Designing a minibinder against an ArsR family regulator

This site poses the problem of covering a greasy surface and satisfying charged groups with one small protein. The target, an ArsR family transcriptional regulator from Pseudomonadota, presents mostly helices, where nonpolar side chains lie among arginines and aspartates. The binder has 63 residues, arranged as two helices joined by a loop.

Target sequence: MMDPARTHQKVPVTDLDRSACLGPDGAVMHVTRCLKMISGRWKLPILFRLYADGMQRSSLLLRDISDVSQKMLTQHLRELEADRLIRRIDFGETPPRVEYRLTDRGEALMPVLLAARQFSEDHDQASDRAGDRLRAHGSFRPRG

Starting binder: NSEEEEEKEKILKSFRKVQKDFIKFLKFLRDNGDDEDITDESIEKTEKFFEFLRDELEEKLNQ

Here is the predicted structure of the unmutated complex.
Amino acid sequence: MMDPARTHQKVPVTDLDRSACLGPDGAVMHVTRCLKMISGRWKLPILFRLYADGMQRSSLLLRDISDVSQKMLTQHLRELEADRLIRRIDFGETPPRVEYRLTDRGEALMPVLLAARQFSEDHDQASDRAGDRLRAHGSFRPRG
Amino acid sequence: NSEEEEEKEKILKSFRKVQKDFIKFLKFLRDNGDDEDITDESIEKTEKFFEFLRDELEEKLNQ
Repeated sequence: MMDPARTHQKVPVTDLDRSACLGPDGAVMHVTRCLKMISGRWKLPILFRLYADGMQRSSLLLRDISDVSQKMLTQHLRELEADRLIRRIDFGETPPRVEYRLTDRGEALMPVLLAARQFSEDHDQASDRAGDRLRAHGSFRPRG
Repeated sequence: NSEEEEEKEKILKSFRKVQKDFIKFLKFLRDNGDDEDITDESIEKTEKFFEFLRDELEEKLNQ
């Protein structure tokens, strides 16, 4: 007589392993801290501009980032500098010339942001292809 | 079909890249002495967490 209670095979995830991974000293803390560094509407646009174009004047950032006010730009630049992701460089000129660049810490963060973008794009491409197949199969009707 | 398998492999590959680049960033922070909360142990816990997430993602993609 077979034992029907023994038909299931599960990969156990113990409460200890989950607690170690999800605790405040684990992944949640590190991911949350990283997300706080870049939180705010204008921080990612600033970081990607500096990554792509290199050291930049605040006046060019103001022109090139659509819809940002000077007040908001200045505030976000200060916050990024406080998190040590960017550095402010004053050239001491008349009229004043001030530029910003990524720090080594900011440079080290950018691959993470690029990988997250690639992951999002890969997921969107899968959704777009499914939609394209649906449109191709069901779209064509009225020739008459 | 093979197109669905390619899409699954792309998603899993880019997720692994997010994991690898995030761990590399944490190791950079540890090595530059900028944050005492970042230790070998906390990095290992984070890597195990991403491994659990990847396994769960792969299981859902195969459904």

All structures here are computed, and whether a substitution strengthens, weakens or maintains binding is likewise calculated rather than measured. Each candidate is made from, and compared with, the best design so far, called the reference. Substitutions are always in the binder.

Candidate 1 carries Ile11→Ala, Phe15→Met, Phe25→Met and Leu29→Val, and computed binding goes down sharply. In the reference these first-helix residues cover target Phe119 (positions 11 and 15), Ala108 and Leu109 (25), and Arg105 (29). The candidate has no reliable placement on the target, so its contacts are unknown. Smaller or more flexible side chains probably leave this surface poorly filled.

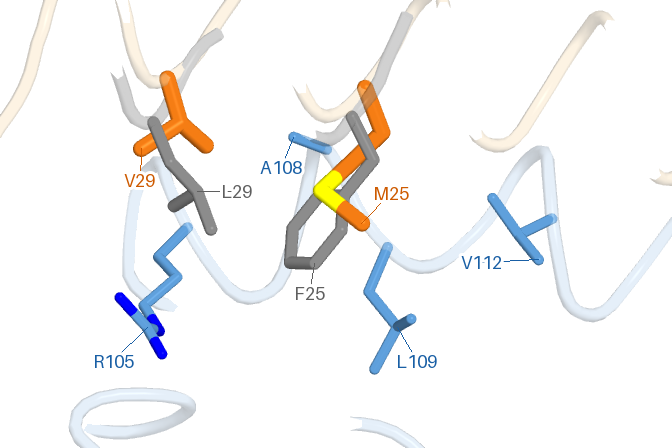
Phe25→Met and Leu29→Val near target Arg105, Ala108 and Leu109, with old side chains gray, new ones orange and target residues blue. In every panel, a dashed line is a polar contact in that particular model; the text counts only contacts that most of the models share.

Candidate 2, with Glu7→Gln and Ser14→Lys, is predicted to be strongly deleterious. Binder Glu7 forms salt bridges with target Arg129 and Arg133, which neutral glutamine cannot replace. Binder Ser14 lies against target Gln118 and Phe119 and hydrogen-bonds to Asp122, where lysine may be too long. No dependable complex emerges.

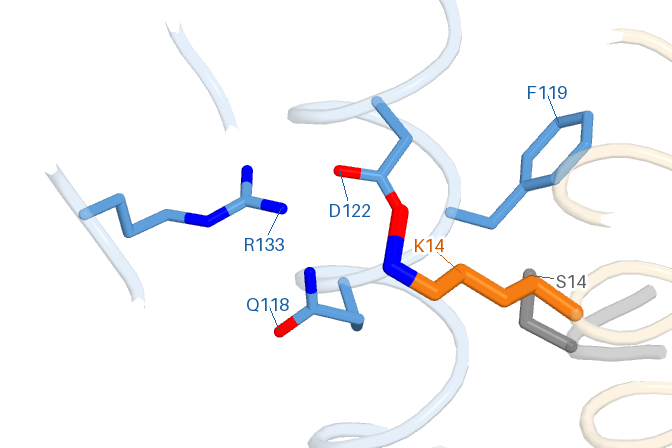
Ser14→Lys beside target Gln118, Phe119 and Asp122.

Candidate 3 alters the loop with Asp35→Tyr and Asp37→Ser, and predicted binding is greatly reduced. Both aspartates pair with target Arg33 in the reference. Removing their charges plausibly costs the loop its anchor, although the new arrangement is uncertain.

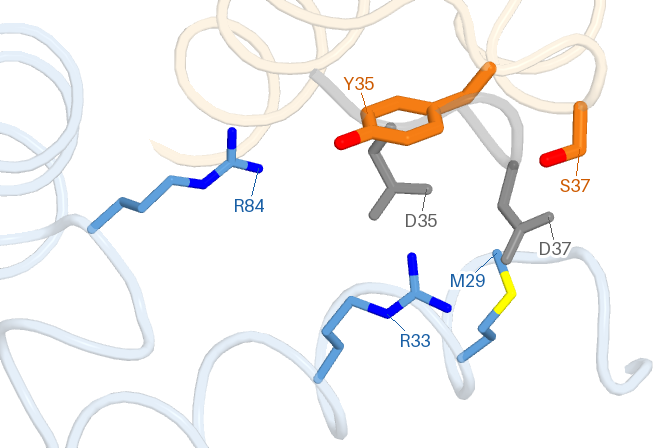
Asp35→Tyr and Asp37→Ser, overlaid on the reference pose, near target Met29, Arg33 and Arg84.

Candidate 4 combines Glu3→Ala, Phe25→Arg, Asp34→Leu and Thr46→Val, and is predicted to diminish binding severely. Its position is unresolved, but it gives up the acids that pair with target Arg133 (Glu3) and with Arg84 and Arg105 (Asp34). It also puts a charge where the binder meets target Ala108 and Leu109. The change at 46, against target Ala27, looks milder.

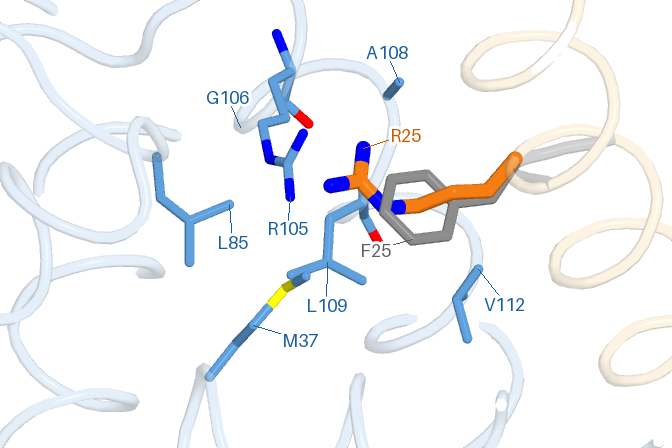
Phe25→Arg, overlaid on the reference pose, among target Met37, Arg105, Ala108 and Leu109.

In candidate 5, Glu7→Tyr, Phe22→His, Asp34→Glu and Asp37→Glu send computed binding far down. The loop keeps its charges, but position 7 loses its own. Binder Phe22 rests on target His30, Val31, Cys34 and Val112, a largely nonpolar patch that may suit histidine poorly. Without a trustworthy model, these causes cannot be separated.

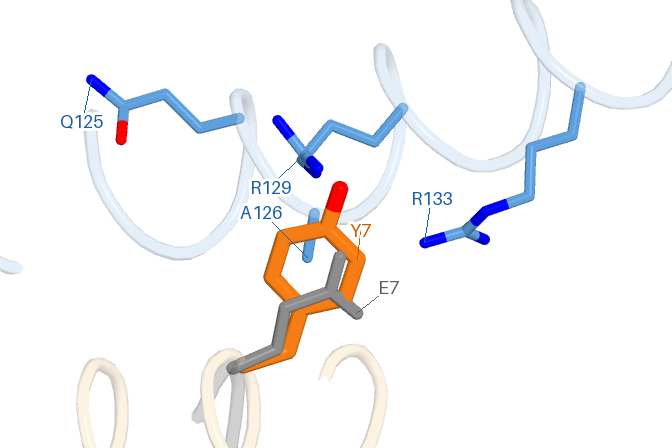
Glu7→Tyr, overlaid on the reference pose, near target Ala126, Arg129 and Arg133.

Candidate 6 brings Lys10→Arg, Phe15→Met, Phe22→Trp and Phe28→Lys, a set predicted to be highly deleterious. No clear binding mode is found. Tryptophan may overfill the space at 22, while lysine replaces a ring lying on target Asp104, Arg105 and Ala108. The reference's contacts with target Gln125 (from 10) and Phe119 (from 15) may also suffer.

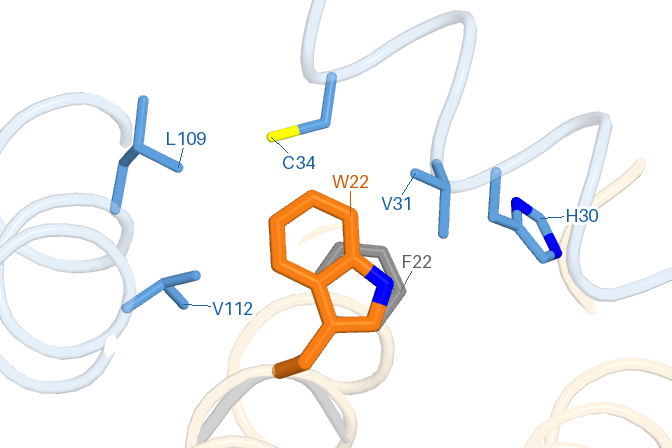
Phe22→Trp, overlaid on the reference pose, beside target His30, Val31, Cys34 and Val112.

With Ser14→Arg, Ile38→Met, Ser42→Gly and Phe52→Tyr, candidate 7 has much reduced predicted binding. In the reference, binder Ile38 and Ser42 both touch target His30, and Phe52 meets target Asp17 and Cys21. Glycine removes the serine's hydrogen-bonding hydroxyl and may loosen the second helix, while position 14 again grows long. The resulting complex is too uncertain to confirm either idea.

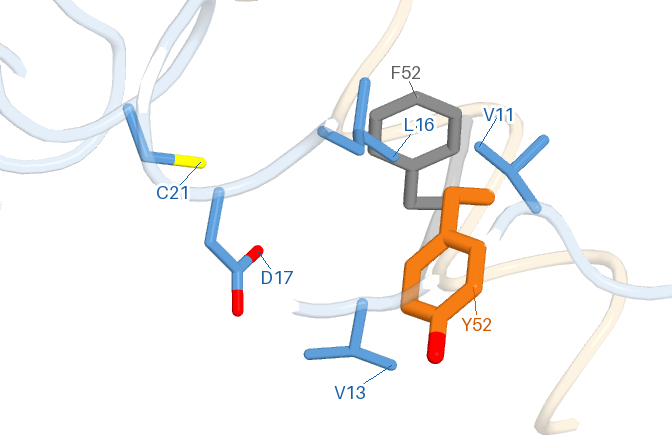
Phe52→Tyr near target Leu16, Asp17 and Cys21.

Candidate 8 introduces Ile11→Val, Phe25→Trp, Ile38→Val and Phe52→Asp, and is predicted to boost binding greatly. Binder Trp25 keeps the contacts with target Ala108 and Leu109, reaches Cys34 and Met37, and hydrogen-bonds to the backbone of Arg105. Binder Val11 touches target Asp122 and His123 as well as Phe119, and Val38 stays on target His30.

There are losses too: binder Asp52 makes no lasting contact, Glu3 and Glu7 release target Arg133, and Phe49 leaves target Leu22. Fuller packing by the large indole ring is an attractive explanation for the net gain, but it is not tested alone. All four substitutions pass into the new reference.

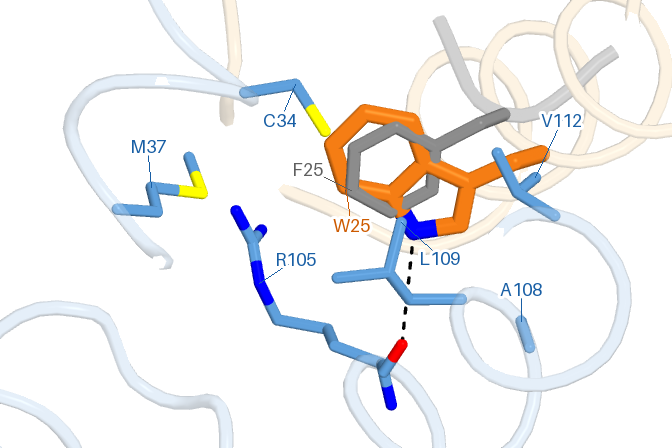
Phe25→Trp among target Cys34, Met37, Arg105, Ala108 and Leu109.

For candidate 9, Glu7→Ile and Phe15→Ile, computed binding goes down steeply. Isoleucine can reproduce neither the salt bridge from 7 to target Arg129 nor the flat ring at 15 against target Phe119. Either loss could explain why the binder finds no convincing position.

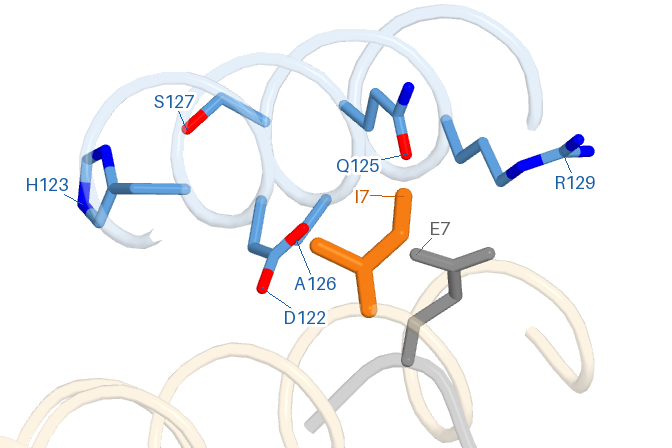
Glu7→Ile, overlaid on the reference pose, near target Gln125, Ala126 and Arg129.

For candidate 10, Lys17→Gln and Asp21→Gln, predicted binding is improved. The partners stay the same: target Ala115 for position 17, and Pro111 and Val112 for 21. These are nonpolar, so neutral amides may be cheaper to bury there than charges. Elsewhere binder Asp35 gains a salt bridge to target Arg33, and Trp25 loses its hydrogen bond to the target backbone, which thus seems dispensable. Both glutamines are carried forward in the reference.

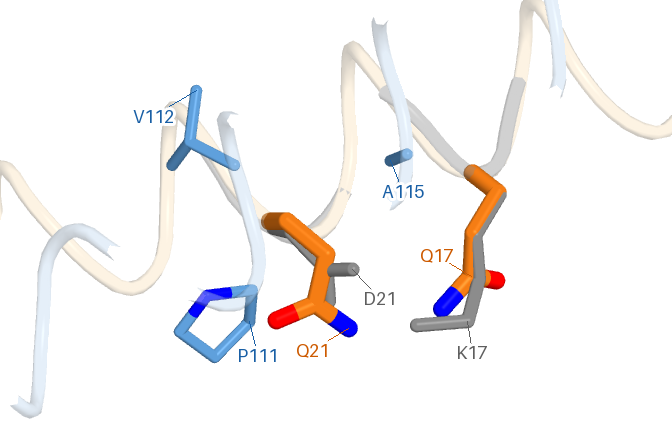
Lys17→Gln and Asp21→Gln facing target Pro111, Val112 and Ala115.

Candidate 11 has Glu4→Tyr, Lys10→Gln, Ser14→Lys and Phe49→Ser, and is predicted to diminish binding greatly. Binder Glu4 only grazes the target, but Lys10 contacts target Asp122 and Gln125, and Phe49 covers target Leu22 and Ala27 in the current reference. Losing that ring or lengthening position 14 could be responsible; the modelled placement is unreliable.

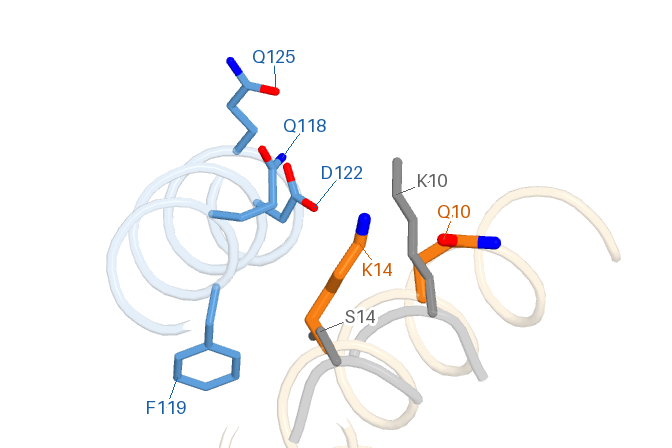
Lys10→Gln and Ser14→Lys near target Gln118, Phe119, Asp122 and Gln125.

Candidate 12, with Glu3→Ala, Phe15→Tyr, Phe28→Thr and Leu29→Arg, shows a large fall in computed binding. No firm complex results. The changes remove an acid now paired with target Arg129, add a hydroxyl near target Phe119 and shrink position 28. They also replace the leucine on target Arg105 with a like charge, which probably repels it.

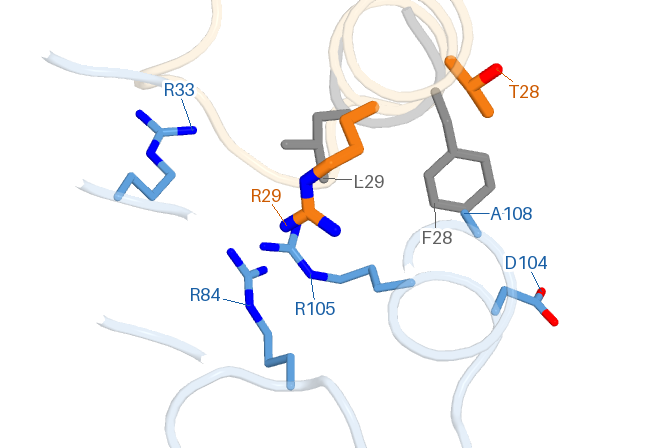
Phe28→Thr and Leu29→Arg, overlaid on the reference pose, near target Asp104, Arg105 and Ala108.

In candidate 13, Val11→Met, Phe22→Met, Asp35→Asn and Lys45→Val are predicted to be very deleterious. Binder Asp35 bridges target Arg33, Arg84 and Arg105 in the reference, and asparagine lacks the necessary charge. The methionines may also fit poorly against target Phe119 and Val31, whereas binder Lys45 is peripheral. The new contacts cannot be established.

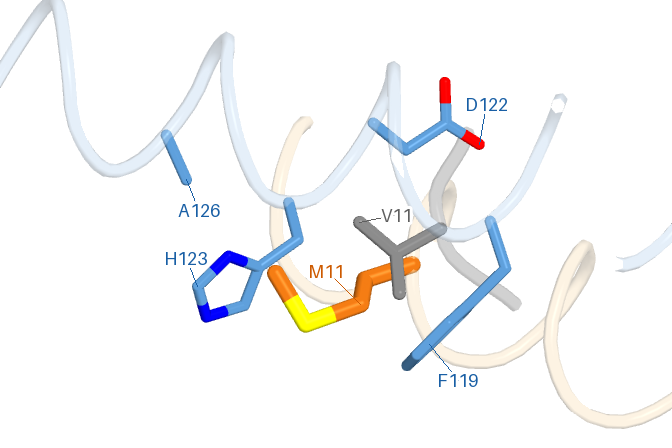
Val11→Met beside target Phe119, Asp122 and His123.

Candidate 14 pairs Asp35→Glu with Glu44→Lys, and predicted binding is essentially unchanged. Binder Glu35 retains the salt bridges to target Arg84 and Arg105 but loses Arg33, which binder Trp25 now touches. Position 44 has no persistent contact in either form. Charge appears to matter more than length at 35. The reference stays as it is.

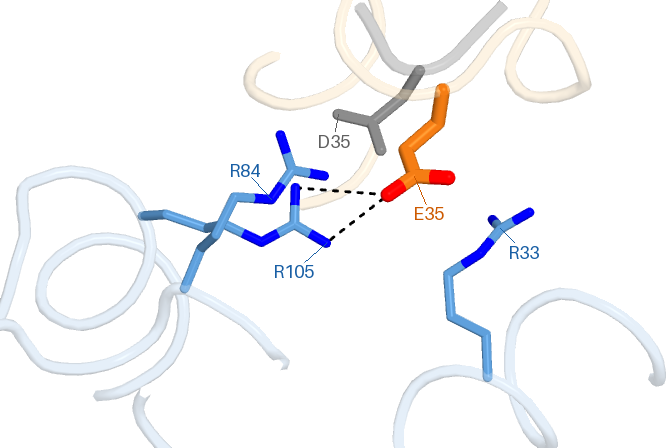
Asp35→Glu among target Arg33, Arg84 and Arg105.

Predicted binding is much reduced in candidate 15, which has Glu3→Gln, Gln17→Asn, Phe28→Tyr and Leu29→Arg. Position 3 loses its charge near target Arg129, 17 shortens over target Ala115, and 29 again sets arginine against target Arg105. With these changes alongside it and no credible model, tyrosine at 28 cannot be judged separately.

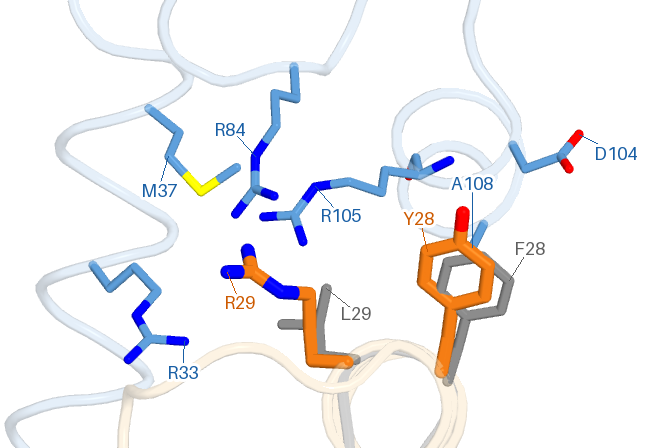
Phe28→Tyr and Leu29→Arg, overlaid on the reference pose, near target Arg84, Asp104 and Arg105.

Candidate 16, Asn1→Ser with Arg30→Lys, is predicted to be neutral. Neither binder position holds onto the target before or after. A new salt bridge between binder Glu4 and target Arg133 brings no evident benefit, and the reference is retained.

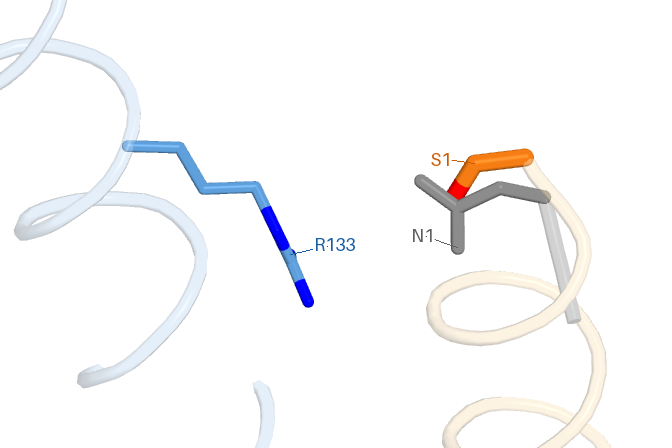
Asn1→Ser with target Arg133.

Candidate 17 makes Glu7→Phe and Phe28→Asn, and computed binding drops substantially. A ring replaces the acid paired with target Arg129, while a small polar group replaces the ring on target Asp104, Arg105 and Ala108. Both seem chemically mismatched, though the binder's placement is in doubt.

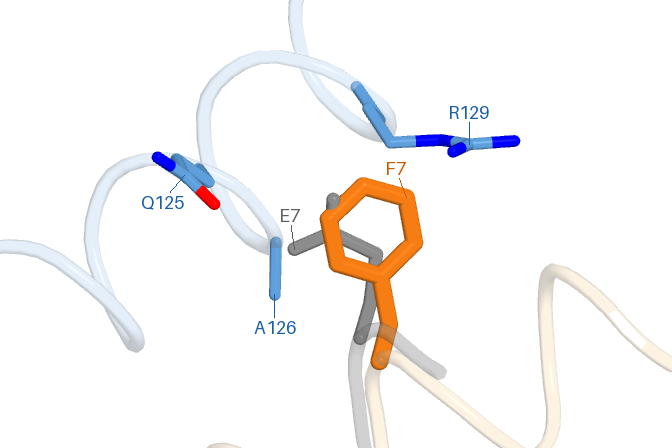
Glu7→Phe near target Gln125, Ala126 and Arg129.

Candidate 18, with Ser14→Arg and Trp25→Phe, is predicted to diminish binding markedly. Binder Arg14 gains a salt bridge to target Asp122, but neighboring Lys10 loses its hydrogen bond to target Gln125. Binder Phe25 keeps target Met37, Ala108, Leu109 and Val112 but no longer reaches Cys34. This agrees with a preference for tryptophan at 25, for a small residue at 14, or both. An added salt bridge does not guarantee a better design.

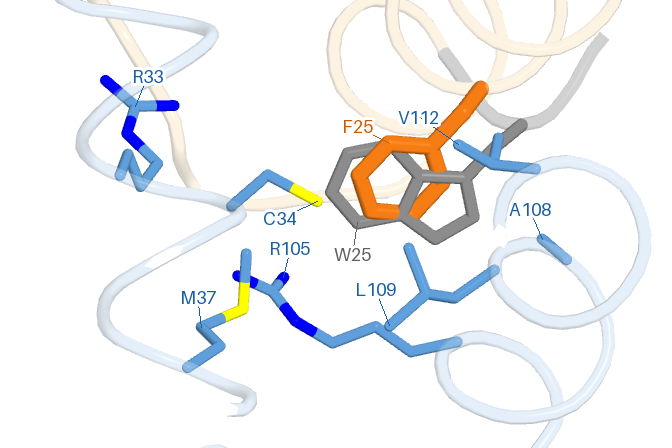
Trp25→Phe among target Cys34, Met37, Ala108, Leu109 and Val112.

In candidate 19, Glu3→Asp and Gln21→Phe reduce predicted binding. The shorter binder Asp3 loses the salt bridge to target Arg129, and Phe21 meets only target Pro111 and Val112, as glutamine does. A new pairing of binder Glu56 with target Arg18 does not compensate. Reach may matter at 3, while the ring at 21 finds no new partner.

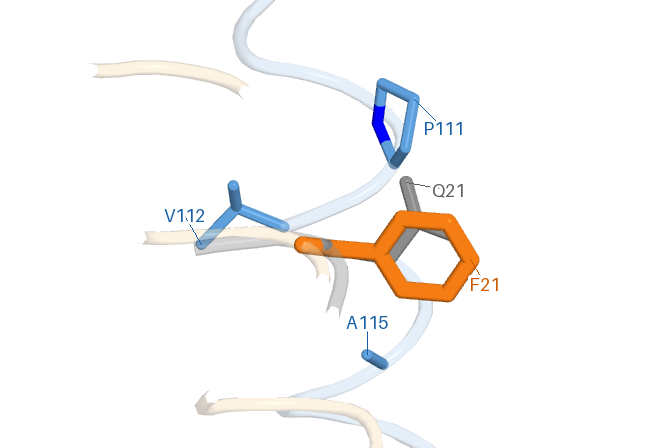
Gln21→Phe facing target Pro111, Val112 and Ala115.

The best design overall is candidate 10, carrying Ile11→Val, Lys17→Gln, Asp21→Gln, Phe25→Trp, Ile38→Val and Phe52→Asp. Its predicted binding is far better than that of the start, and its interface is modelled with confidence.

Final binder: NSEEEEEKEKVLKSFRQVQKQFIKWLKFLRDNGDDEDVTDESIEKTEKFFEDLRDELEEKLNQ

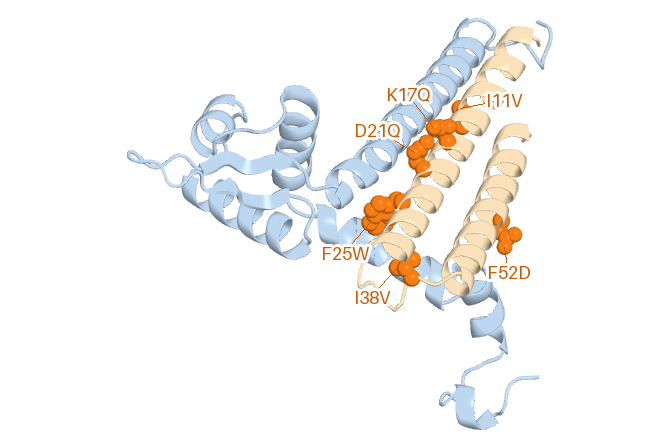
The final complex, with the target pale blue, the binder pale orange and side chains that differ from the start as orange spheres.

Since every candidate changes several residues, the preferences at individual positions are inferences. The predictions favor a nonpolar face on the binder's first helix: Val11 and Phe15 on target Phe119, Phe22 on target His30, Val31 and Cys34, Trp25 between target Cys34, Met37 and Leu109, and Phe28 and Leu29 on target Arg105. Alongside, they favor a small Ser14 near target Asp122 and glutamines at 17 and 21, over target Ala115, Pro111 and Val112.

Around this core they favor acids facing the target's arginines: binder Glu3 and Glu7 toward Arg129, and loop positions 34, 35 and 37 toward Arg33, Arg84 and Arg105, with either acid tolerated at 35. The best design also keeps binder Val38 and Ser42 on target His30, and Phe49 on target Leu22 and Ala27. The changes to avoid, on these predictions, are neutralizing those acids, replacing the phenylalanines at 15, 22 and 28, and placing long, positively charged side chains at 14, 25, 28 or 29.